Mutating an antibody Fv against a ketoreductase domain protein

The surface covered by the binder comprised one face of a helix, the loop following it, and neighbouring residues near the start of the chain and on nearby strands, with the chain's tail at one edge. It belonged to a ketoreductase (KR) domain-containing protein from Sclerotinia sclerotiorum, and the sequence used may be only one domain of that protein.

Target sequence: MASTAPLVWLITGCSSGFGFQLCLVALKAGHKVIATSRNPSKNLDLVQQIEKLGGTWLALDVNSGEAEINQLVEMGCEIYGKIDILVNNAGVGMVGAMEDTRHGYDCCL

Starting antibody Fv: VH: DVQLKQSGSSLVQPSQSLSVTCTVSGFPLSKSIIHWVRQSPGKGLEWLGVILKLGVTLYNAAFISRLSITKDNSKSQVFFKMNSLQARDTAIYYCARFVRGENSPGGMVYWGQGTSVTVSS VL: DIQVTQTPSSLSASLGGKVTITCKTSQDVDNRLAWYQHKPGKGPRLLIHYASNLQPGIPSRFSGSGSGRDYSFSISNLEPEDIATYYCLQYWGKPTFGGGTKLEIK

Predicted starting complex, target first:
């Protein structure tokens, strides 16, 4: 139960049950979350719940290339100043993006 | 030298809209993060919203239903529009450019001169 | 959204003295807390960012400290030009200003 600085999470696929619950758990643990989904307007009730807890919800095409992922990481850095954790919950390829784009992960150094 | 110039002050009747243009010089708007802040006698400084480098906006929840921030990078202009003004919206409205520090998150360093808005009662 | 409670709402102090203003946030803001000076007829002026970093050009008699949810701002050796309203701003996510502290020098 170490008291540590809050982390900033970027989580894709947050309109799904697993993604949404992970957003809630991270927010309730005192972290900040950038939640993403392809079309946030289809899930306004979920978006509102996340925003009430202090999260931010952005649109993302989950199969987007490295350039679009880098833009999302940059926007997260503009909002929160860092991105500590990138979770690909959208199903395909996102773990590789976290491993492959370390400069985006360390945008605040 | 970075400067932000705002369009002039206005007297607005209740329920009308406010439009303010903020022109950025000395630094590319496409690489700028621009916040909007107002100062009212009753509430002091109040953050209204931000437009990020790629045009994504975030708004204060109290204003989201009537506030729109857009920009035109080629003209170096940011456009602030707020609908349905009432007496409580009487304030000085500012645009401000956020500047990141070398080894720190930074702050709002460059400010426009302010646009005084009076909503008649 | 993150609430910010700034105290006191007003202060009166003597030239050459010292004042301290505090801000408490409803959540840990990881030192994304800034202090601004605002005078009538002028735009706000950034004094301190990242809790304790003095903005270039600001006199060293201004200082900031704190972490987590508890932050403080001090002005030492008060001068007449320090008459202003002072605001803290948390800026982790959507920014929130404190209620302000109006400083008068008697």
């Amino acid at each position: 139960m170490a008291s540590t600085a809050p982390l900033v999470w970027l989580i894709t696929g947050c309109s799904s049950g697993f993604g949404f619950q992970l957003c809630l758990v991270a927010l309730k643990a005192g972290h900040k979350v950038i939640a993403t989904s392809r079309n946030p307007s289809k899930n306004l009730d979920l978006v509102q719940q996340i925003e009430k807890l202090g999260g931010t919800w952005l649109a993302l095409d989950v199969n987007s290339g490295e350039a679009e992922i880098n833009q999302l990481v940059e926007m997260g850095c503009e909002i929160y100043g860092k991105i500590d954790i990138l979770v690909n919950n959208a199903g395909v390829g996102m773990v590789g993006a976290m491993e492959d784009t370390r400069h985006g992960y360390d945008c605040c150094l | 030298d970075v400067q932000l110039k705002q369009s002039g002050s206005s007297l607005v009747q209740p329920s009308q809209s406010l439009s303010v243009t903020c022109t950025v010089s000395g630094f590319p708007l496409s690489k700028s993060i621009i916040h909007w802040v107002r100062q009212s006698p009753g509430k002091g400084l109040e953050w209204l919203g931000v437009i990020l480098k790629l045009g994504v906006t975030l708004y204060n929840a109290a204003f989201i239903s009537r506030l729109s921030i857009t920009k035109d990078n080629s003209k170096s202009q940011v456009f602030f529009k707020m609908n349905s003004l009432q007496a409580r919206d009487t304030a000085i409205y500012y645009c401000a450019r956020f500047v990141r520090g070398e080894n720190s998150p930074g702050g709002m360093v460059y400010w426009g001169q302010g646009t005084s808005v009076t909503v008649s009662s | 959204d993150i609430q910010v409670t700034q105290t006191p709402s007003s202060l009166s102090a003597s030239l050459g003295g010292k004042v301290t203003i505090t801000c408490k946030t409803s959540q840990d803001v990881d030192n994304r807390l800034a202090w601004y000076q605002h005078k009538p007829g002028k735009g706000p002026r950034l004094l301190i960012h990242y809790a304790s970093n003095l903005q270039p050009g600001i006199p060293s008699r201004f200082s900031g400290s704190g972490s987590g949810r508890d932050y403080s701002f001090s002005i030492s050796n008060l001068e007449p030009e320090d008459i202003a309203t002072y605001y803290c701003l948390q800026y982790w996510g959507k920014p929130t200003f404190g209620g302000g502290t109006k400083l008068e020098i008697k």

All structures and binding effects described here were computed, and none was measured. Binder residues carry H: for the heavy chain or L: for the light chain, while target residues have no prefix. Numbering runs sequentially along each chain and follows no antibody scheme.

At the start, CDR-H2 lay along the helix from Gln71 to Ile79, and CDR-H3 reached the tail at Cys107. CDR-L1 and CDR-L3 covered Pro6, Val8, Lys32 and the stretch from Ile79 to Lys82. Each mutant was made from the best design so far, the incumbent, and was compared with it.

The sequence containing H:E102R was predicted to bind about as tightly as the starting design. Neither the glutamate nor the arginine at this CDR-H3 position made steady contact with the target, which probably explained why reversing the charge mattered so little. The starting design remained the incumbent.

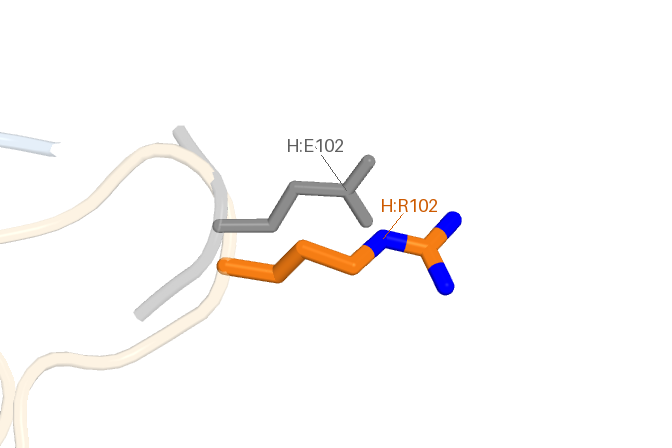
H:E102R, with no target residue close enough to draw; in the close-ups the old side chain is gray, the new one orange and target residues blue. Only one of the repeated predictions is pictured each time, with dashes for its possible hydrogen bonds; the text counts only contacts that most of the models share.

The L:R32L mutant was classified as strongly affinity-reducing in the prediction. L:Arg32, in CDR-L1, had hydrogen bonded to the backbone of Tyr80, something a leucine side chain cannot do. The mutant could not be placed on the target with confidence, so its contacts were unknown, but the missing hydrogen-bond donor was a plausible cause. It was discarded.

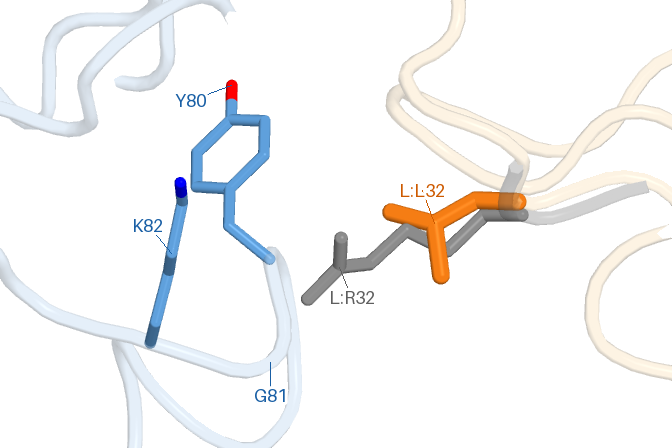
L:R32L, overlaid on the incumbent's pose, with Tyr80, Gly81 and Lys82.

The predicted outcome of L:P95S for engagement of the target was an improvement. Neither proline nor serine at this CDR-L3 position held a steady contact, although a hydrogen bond appeared elsewhere, between the backbone of H:Lys53 and Glu78. Removing proline's constraint on the backbone may have let the binder settle differently, but the local contacts did not explain the gain. This mutant became the incumbent.

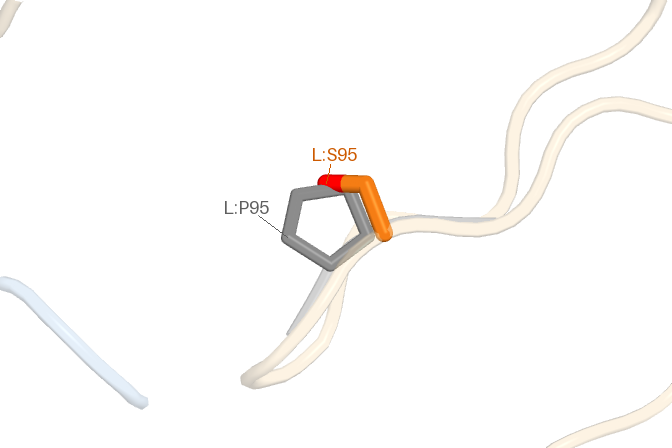
L:P95S, with no target residue close enough to draw.

Carrying L:R32E, the binder was predicted to be impaired in binding relative to the new incumbent. The arginine's hydrogen bond to the Tyr80 backbone gave way to a glancing contact with that residue. Glutamate, like leucine, normally has no side-chain donor to offer a backbone carbonyl, which suggested that polarity alone was not enough here. The arginine stayed.

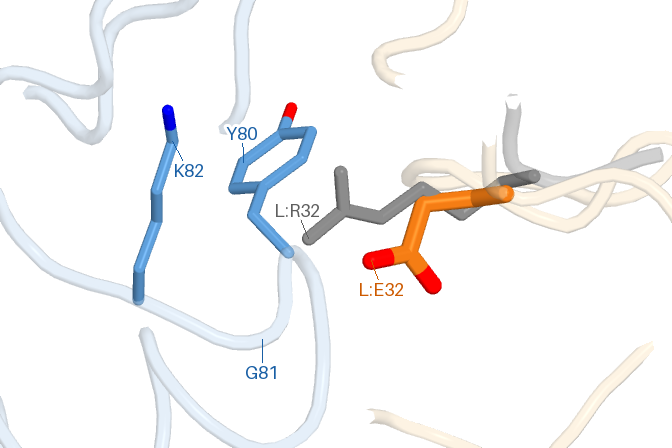
L:R32E beside Tyr80, Gly81 and Lys82.

With H:L58N, the binder formed a modelled interaction that was weaker than the incumbent's. H:Leu58, in CDR-H2, had rested against Ile79 of the helix, whereas asparagine made no lasting contact. A polar amide is a poor partner for an isoleucine, so the loss of hydrophobic packing was the likely cost. The mutation was dropped.

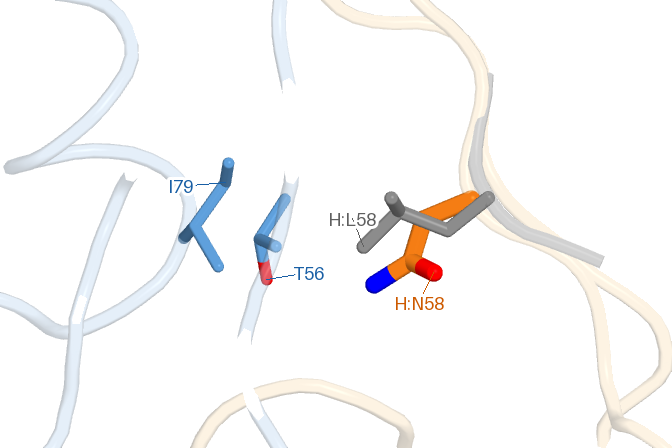
H:L58N beside Thr56 and Ile79.

When H:L58I was applied, predicted binding persisted essentially unchanged. Isoleucine sat against Ile79 as leucine had. Taken with the asparagine result, this suggested that the position needed a hydrophobic side chain of about this size and was tolerant of where it branched. With nothing gained, the leucine was kept.

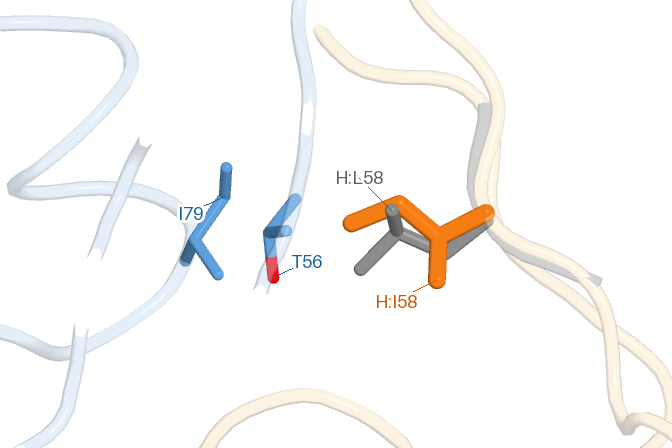
H:L58I beside Thr56 and Ile79.

The sequence containing H:K53F was predicted to bind the target more loosely. H:Lys53, in CDR-H2, had lain against Glu78 and hydrogen bonded to it through its own backbone. Phenylalanine still touched Glu78 and also reached Leu109, but that bond was lost and the surrounding contacts shifted. H:Leu54 left Gln71 for Glu74 and Glu78, taking over the backbone hydrogen bond, while H:Ile33 lost Glu78 and H:Leu58 lost Ile79. A flexible, positive side chain probably suited this acidic stretch better than a rigid ring, and the lysine stayed.

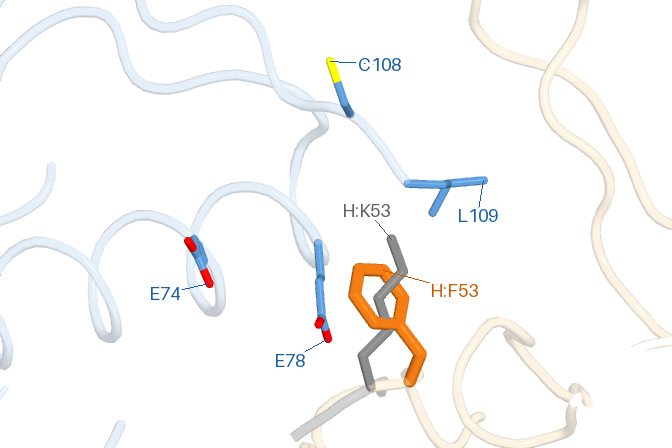
H:K53F with Glu74, Glu78, Cys108 and Leu109.

The L:W92F mutant was classified as affinity-enhancing in the prediction. L:Trp92, in CDR-L3, had nestled among Pro6, Val8, Lys32 and Tyr80 and hydrogen bonded to the Tyr80 backbone. Phenylalanine gave up that bond but kept the packing and extended it to Lys82, which L:Arg32 now leaned on as well. The smaller ring apparently fitted better in a pocket lined by nonpolar groups and the hydrocarbon stems of lysines. This mutant became the incumbent, carrying L:P95S with it.

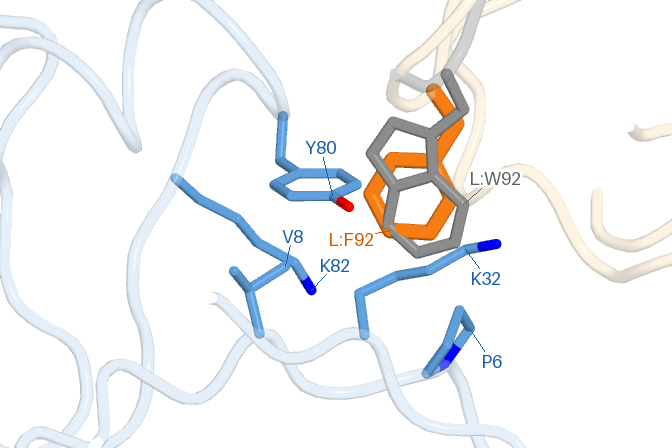
L:W92F among Pro6, Val8, Lys32, Tyr80 and Lys82.

For H:S104V, the predicted outcome was no real change in engagement of the target. H:Ser104, in CDR-H3, had only brushed Cys108. Valine packed against it, and H:Arg100 gained a hydrogen bond to the Cys107 backbone. These added contacts with the tail seemed to be worth little, perhaps because chain ends tend to be mobile. The incumbent stood.

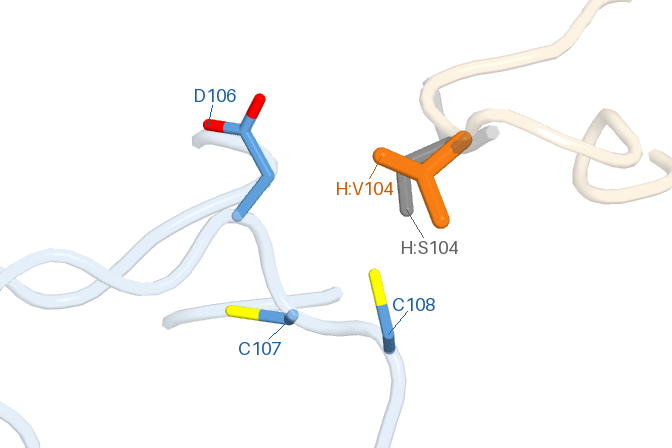
H:S104V near Asp106, Cys107 and Cys108.

Carrying L:D30I, the binder was expected to bind less well than the incumbent. L:Asp30, in CDR-L1, had formed a salt bridge with Lys82. Isoleucine replaced it with packing on Pro6 and Lys82, while L:Arg32 and L:Phe92 both lost their contact with that lysine. H:Arg100 again bonded to the Cys107 backbone. The aspartate may have both paired with the charge of Lys82 and held it where its neighbours could pack on it. The mutation was not kept.

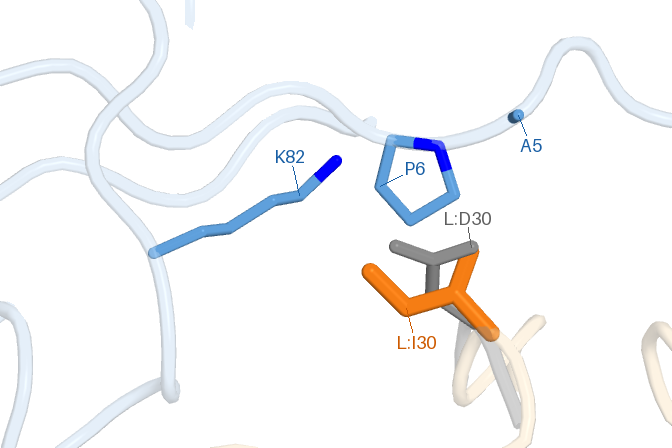
L:D30I beside Ala5, Pro6 and Lys82.

With H:S104F, the modelled interaction roughly matched the incumbent's. The serine's faint contact with Cys108 disappeared, and the ring found no steady partner. Elsewhere, H:Arg100 hydrogen bonded to the backbone of Cys77 and H:Leu54 lost Met75. Like valine, the larger residue seemed to offer little at this edge of the interface, and the serine remained.

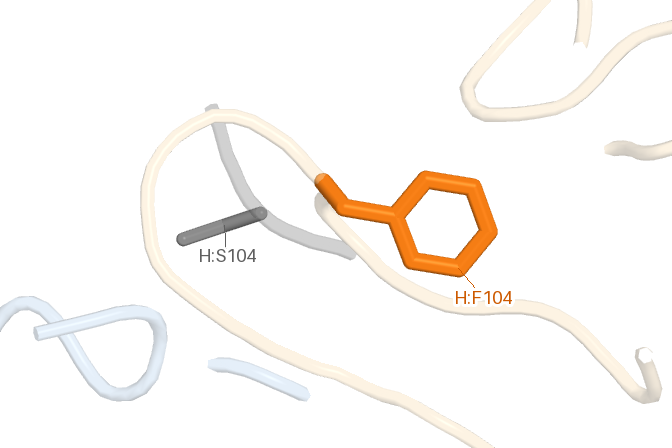
H:S104F, with the incumbent overlaid on the mutant's pose and no target residue close enough to draw.

When L:F92T was applied, predicted binding weakened greatly. The phenylalanine had packed across the pocket from Pro6 and Val8 to Lys82, whereas threonine only grazed Lys32, Ile79 and Tyr80. The H:Lys53 backbone bond to Glu78 and the packing of L:Arg32 on Lys82 were also lost, although the L:Asp28 backbone gained a hydrogen bond to Lys32. Threonine was probably too small and polar to fill the site, and it was discarded.

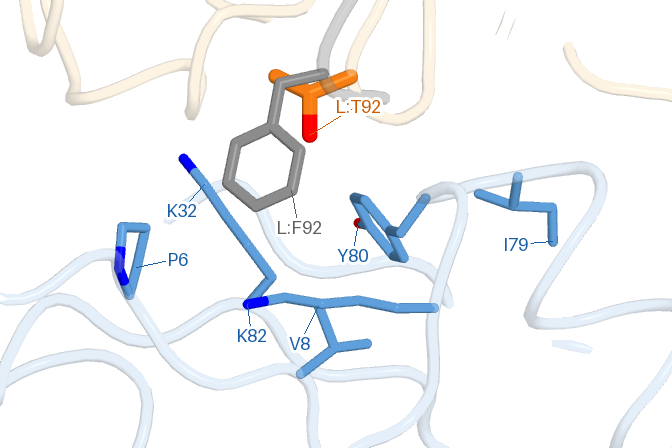
L:F92T with Pro6, Val8, Lys32, Ile79, Tyr80 and Lys82.

The sequence containing L:F92Y was predicted to bind more loosely than the incumbent. Tyrosine kept all of phenylalanine's packing partners and added a hydrogen bond to the Pro6 backbone, while L:Asp28 gained packing and a backbone-directed hydrogen bond at Ala5. The contacts therefore did not explain the loss. One possibility was that burying the hydroxyl cost more than its bond repaid, since a polar group must shed water to enter a pocket. Phenylalanine was retained.

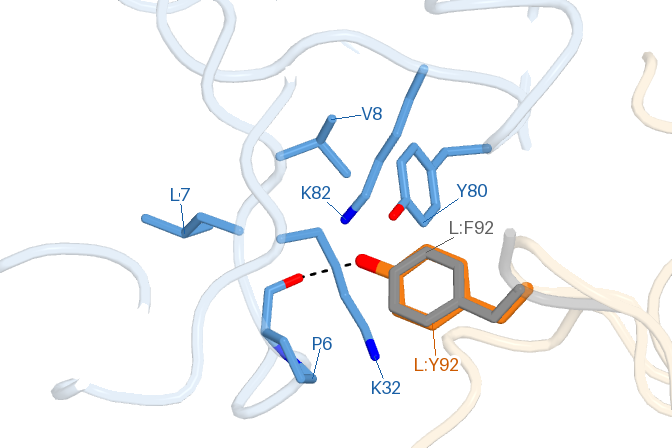
L:F92Y with Pro6, Leu7, Val8, Lys32, Tyr80 and Lys82.

The L:F92K mutant was classified as strongly affinity-reducing in the prediction. No reliable bound structure emerged, so there were no new contacts to compare with the ring's packing. Lysine would have brought a positive charge into a largely nonpolar pocket flanked by Lys32 and Lys82, making both repulsion and poor filling plausible causes. It was not carried forward.

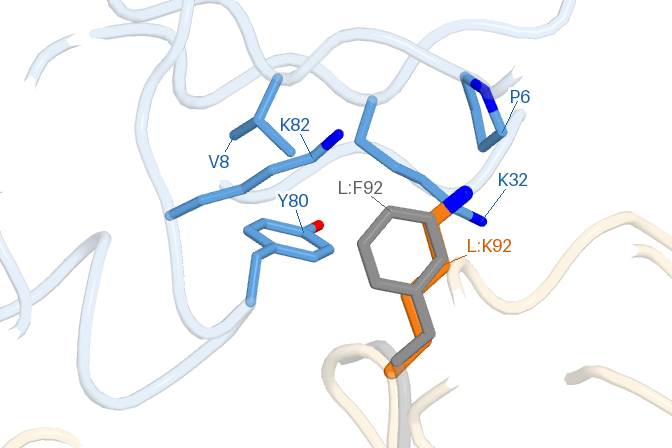
L:F92K, overlaid on the incumbent's pose, with Pro6, Val8, Lys32, Tyr80 and Lys82.

The predicted outcome of H:L52N for engagement of the target was a large loss. H:Leu52, in CDR-H2, had packed against Glu78 and Ile79, and asparagine kept only a hydrogen bond to Glu78. H:Lys53 exchanged its backbone bond to Glu78 for a salt bridge, and H:Leu54 lost Gln71. At the tail, H:Arg100 bonded to the Cys107 backbone and H:Asn103 met Leu109. These additions apparently could not replace the nonpolar cover over Ile79, echoing the result at H:Leu58. The leucine stayed.

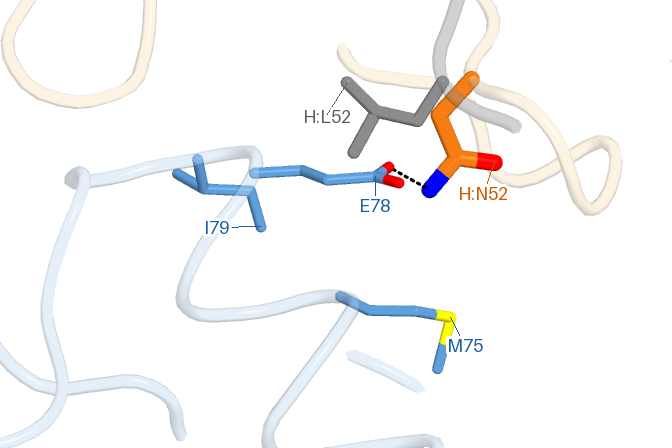
H:L52N beside Met75, Glu78 and Ile79.

Carrying L:F92L, the binder was predicted to be severely impaired relative to the incumbent. Leucine still packed on Lys32 and Tyr80 but no longer on Pro6, Val8 or Lys82. L:Arg32 also lost Lys82, while H:Arg100 gained its bond to the Cys107 backbone. Hydrophobicity alone seemed insufficient, and the pocket probably needed the reach and flat face of an aromatic ring. The mutation was rejected.

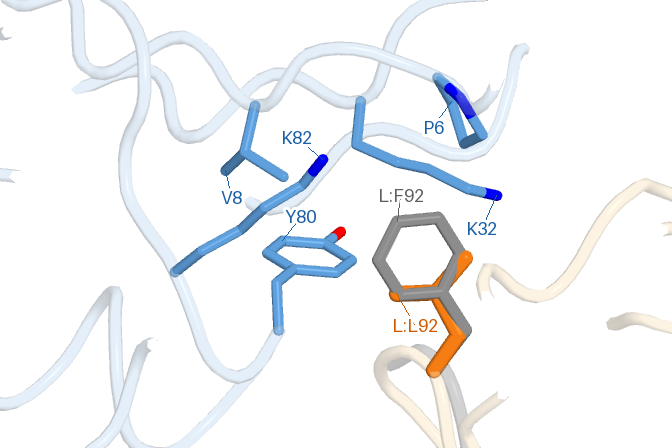
L:F92L with Pro6, Val8, Lys32, Tyr80 and Lys82.

With H:L54W, the binder formed a computed interaction that was weaker than the incumbent's. H:Leu54, in CDR-H2, had lain on Gln71 and Met75, and tryptophan kept both while adding Glu74. The contacts gave no clear reason for the decline, though the bulky ring may have fitted the helix surface less comfortably. The leucine was kept.

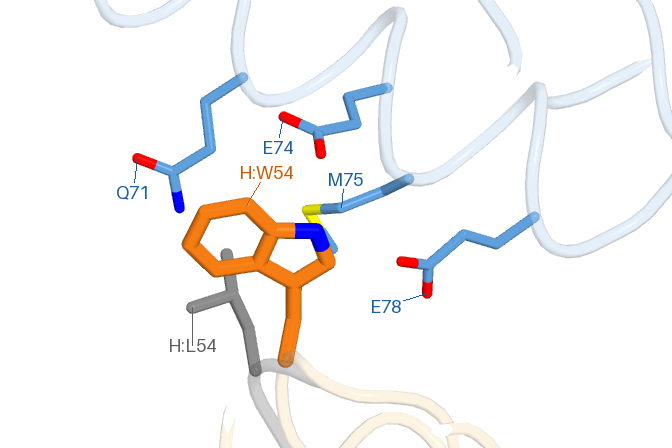
H:L54W beside Gln71, Glu74, Met75 and Glu78.

When H:S104A was applied, predicted binding persisted about as before. Alanine lost the serine's slight touch on Cys108, and H:Arg100 picked up packing on Leu109. Since serine, valine, phenylalanine and alanine all fared similarly, this position appeared to contribute little. The incumbent was unchanged.

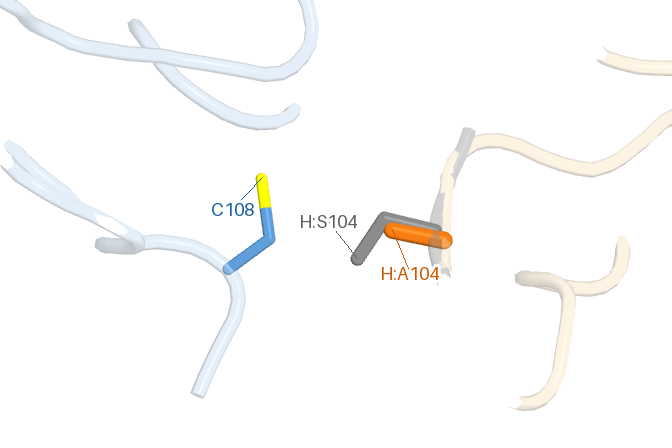
H:S104A near Cys108.

The best design overall combined L:P95S and L:W92F with the original heavy chain. It was predicted to bind far better than the starting design, and its interface was modelled with confidence.

Final antibody Fv: VH: DVQLKQSGSSLVQPSQSLSVTCTVSGFPLSKSIIHWVRQSPGKGLEWLGVILKLGVTLYNAAFISRLSITKDNSKSQVFFKMNSLQARDTAIYYCARFVRGENSPGGMVYWGQGTSVTVSS VL: DIQVTQTPSSLSASLGGKVTITCKTSQDVDNRLAWYQHKPGKGPRLLIHYASNLQPGIPSRFSGSGSGRDYSFSISNLEPEDIATYYCLQYFGKSTFGGGTKLEIK

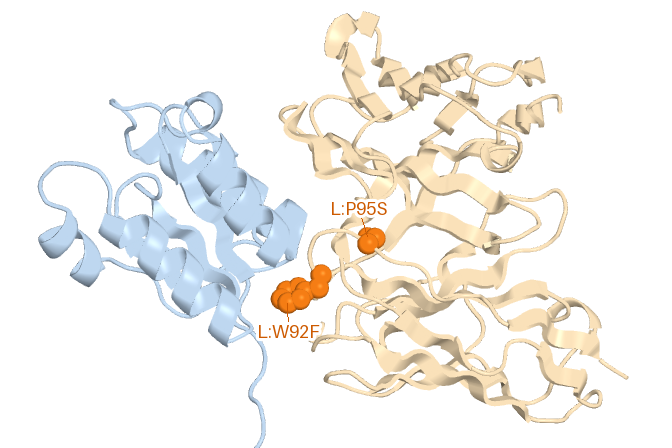
The whole final complex, with the target in pale blue, the binder in pale orange and the side chains that differ from the start as orange spheres.

On the light-chain side, the predictions favored an aromatic ring at L:92, in the pocket formed by Pro6, Val8, Lys32, Tyr80 and Lys82. Phenylalanine did best, ahead of tryptophan and tyrosine, while leucine, threonine and lysine were the choices most clearly to avoid. Beside the pocket, they favored arginine at L:32 to donate hydrogen bonds to the backbone of Tyr80 and Gly81, and aspartate at L:30 to pair with Lys82. Serine was preferred to proline at L:95, apparently for an indirect reason.

Along the helix, the predictions favored medium-sized aliphatic side chains: leucine at H:52 and leucine or isoleucine at H:58 over Ile79, and leucine at H:54 over Gln71 and Met75. Lysine suited H:53, where it lay against Glu78 and formed a salt bridge with Glu74 in the final model. The changes to avoid there were asparagine over Ile79 and the bulky rings tried at H:53 and H:54. The substitutions at H:102 and H:104 made little difference. Overall, the predictions favored a well-filled pocket, a covered Ile79 and complementary charges around them, and extra hydrogen bonds or contacts with the tail did not make up for losing these.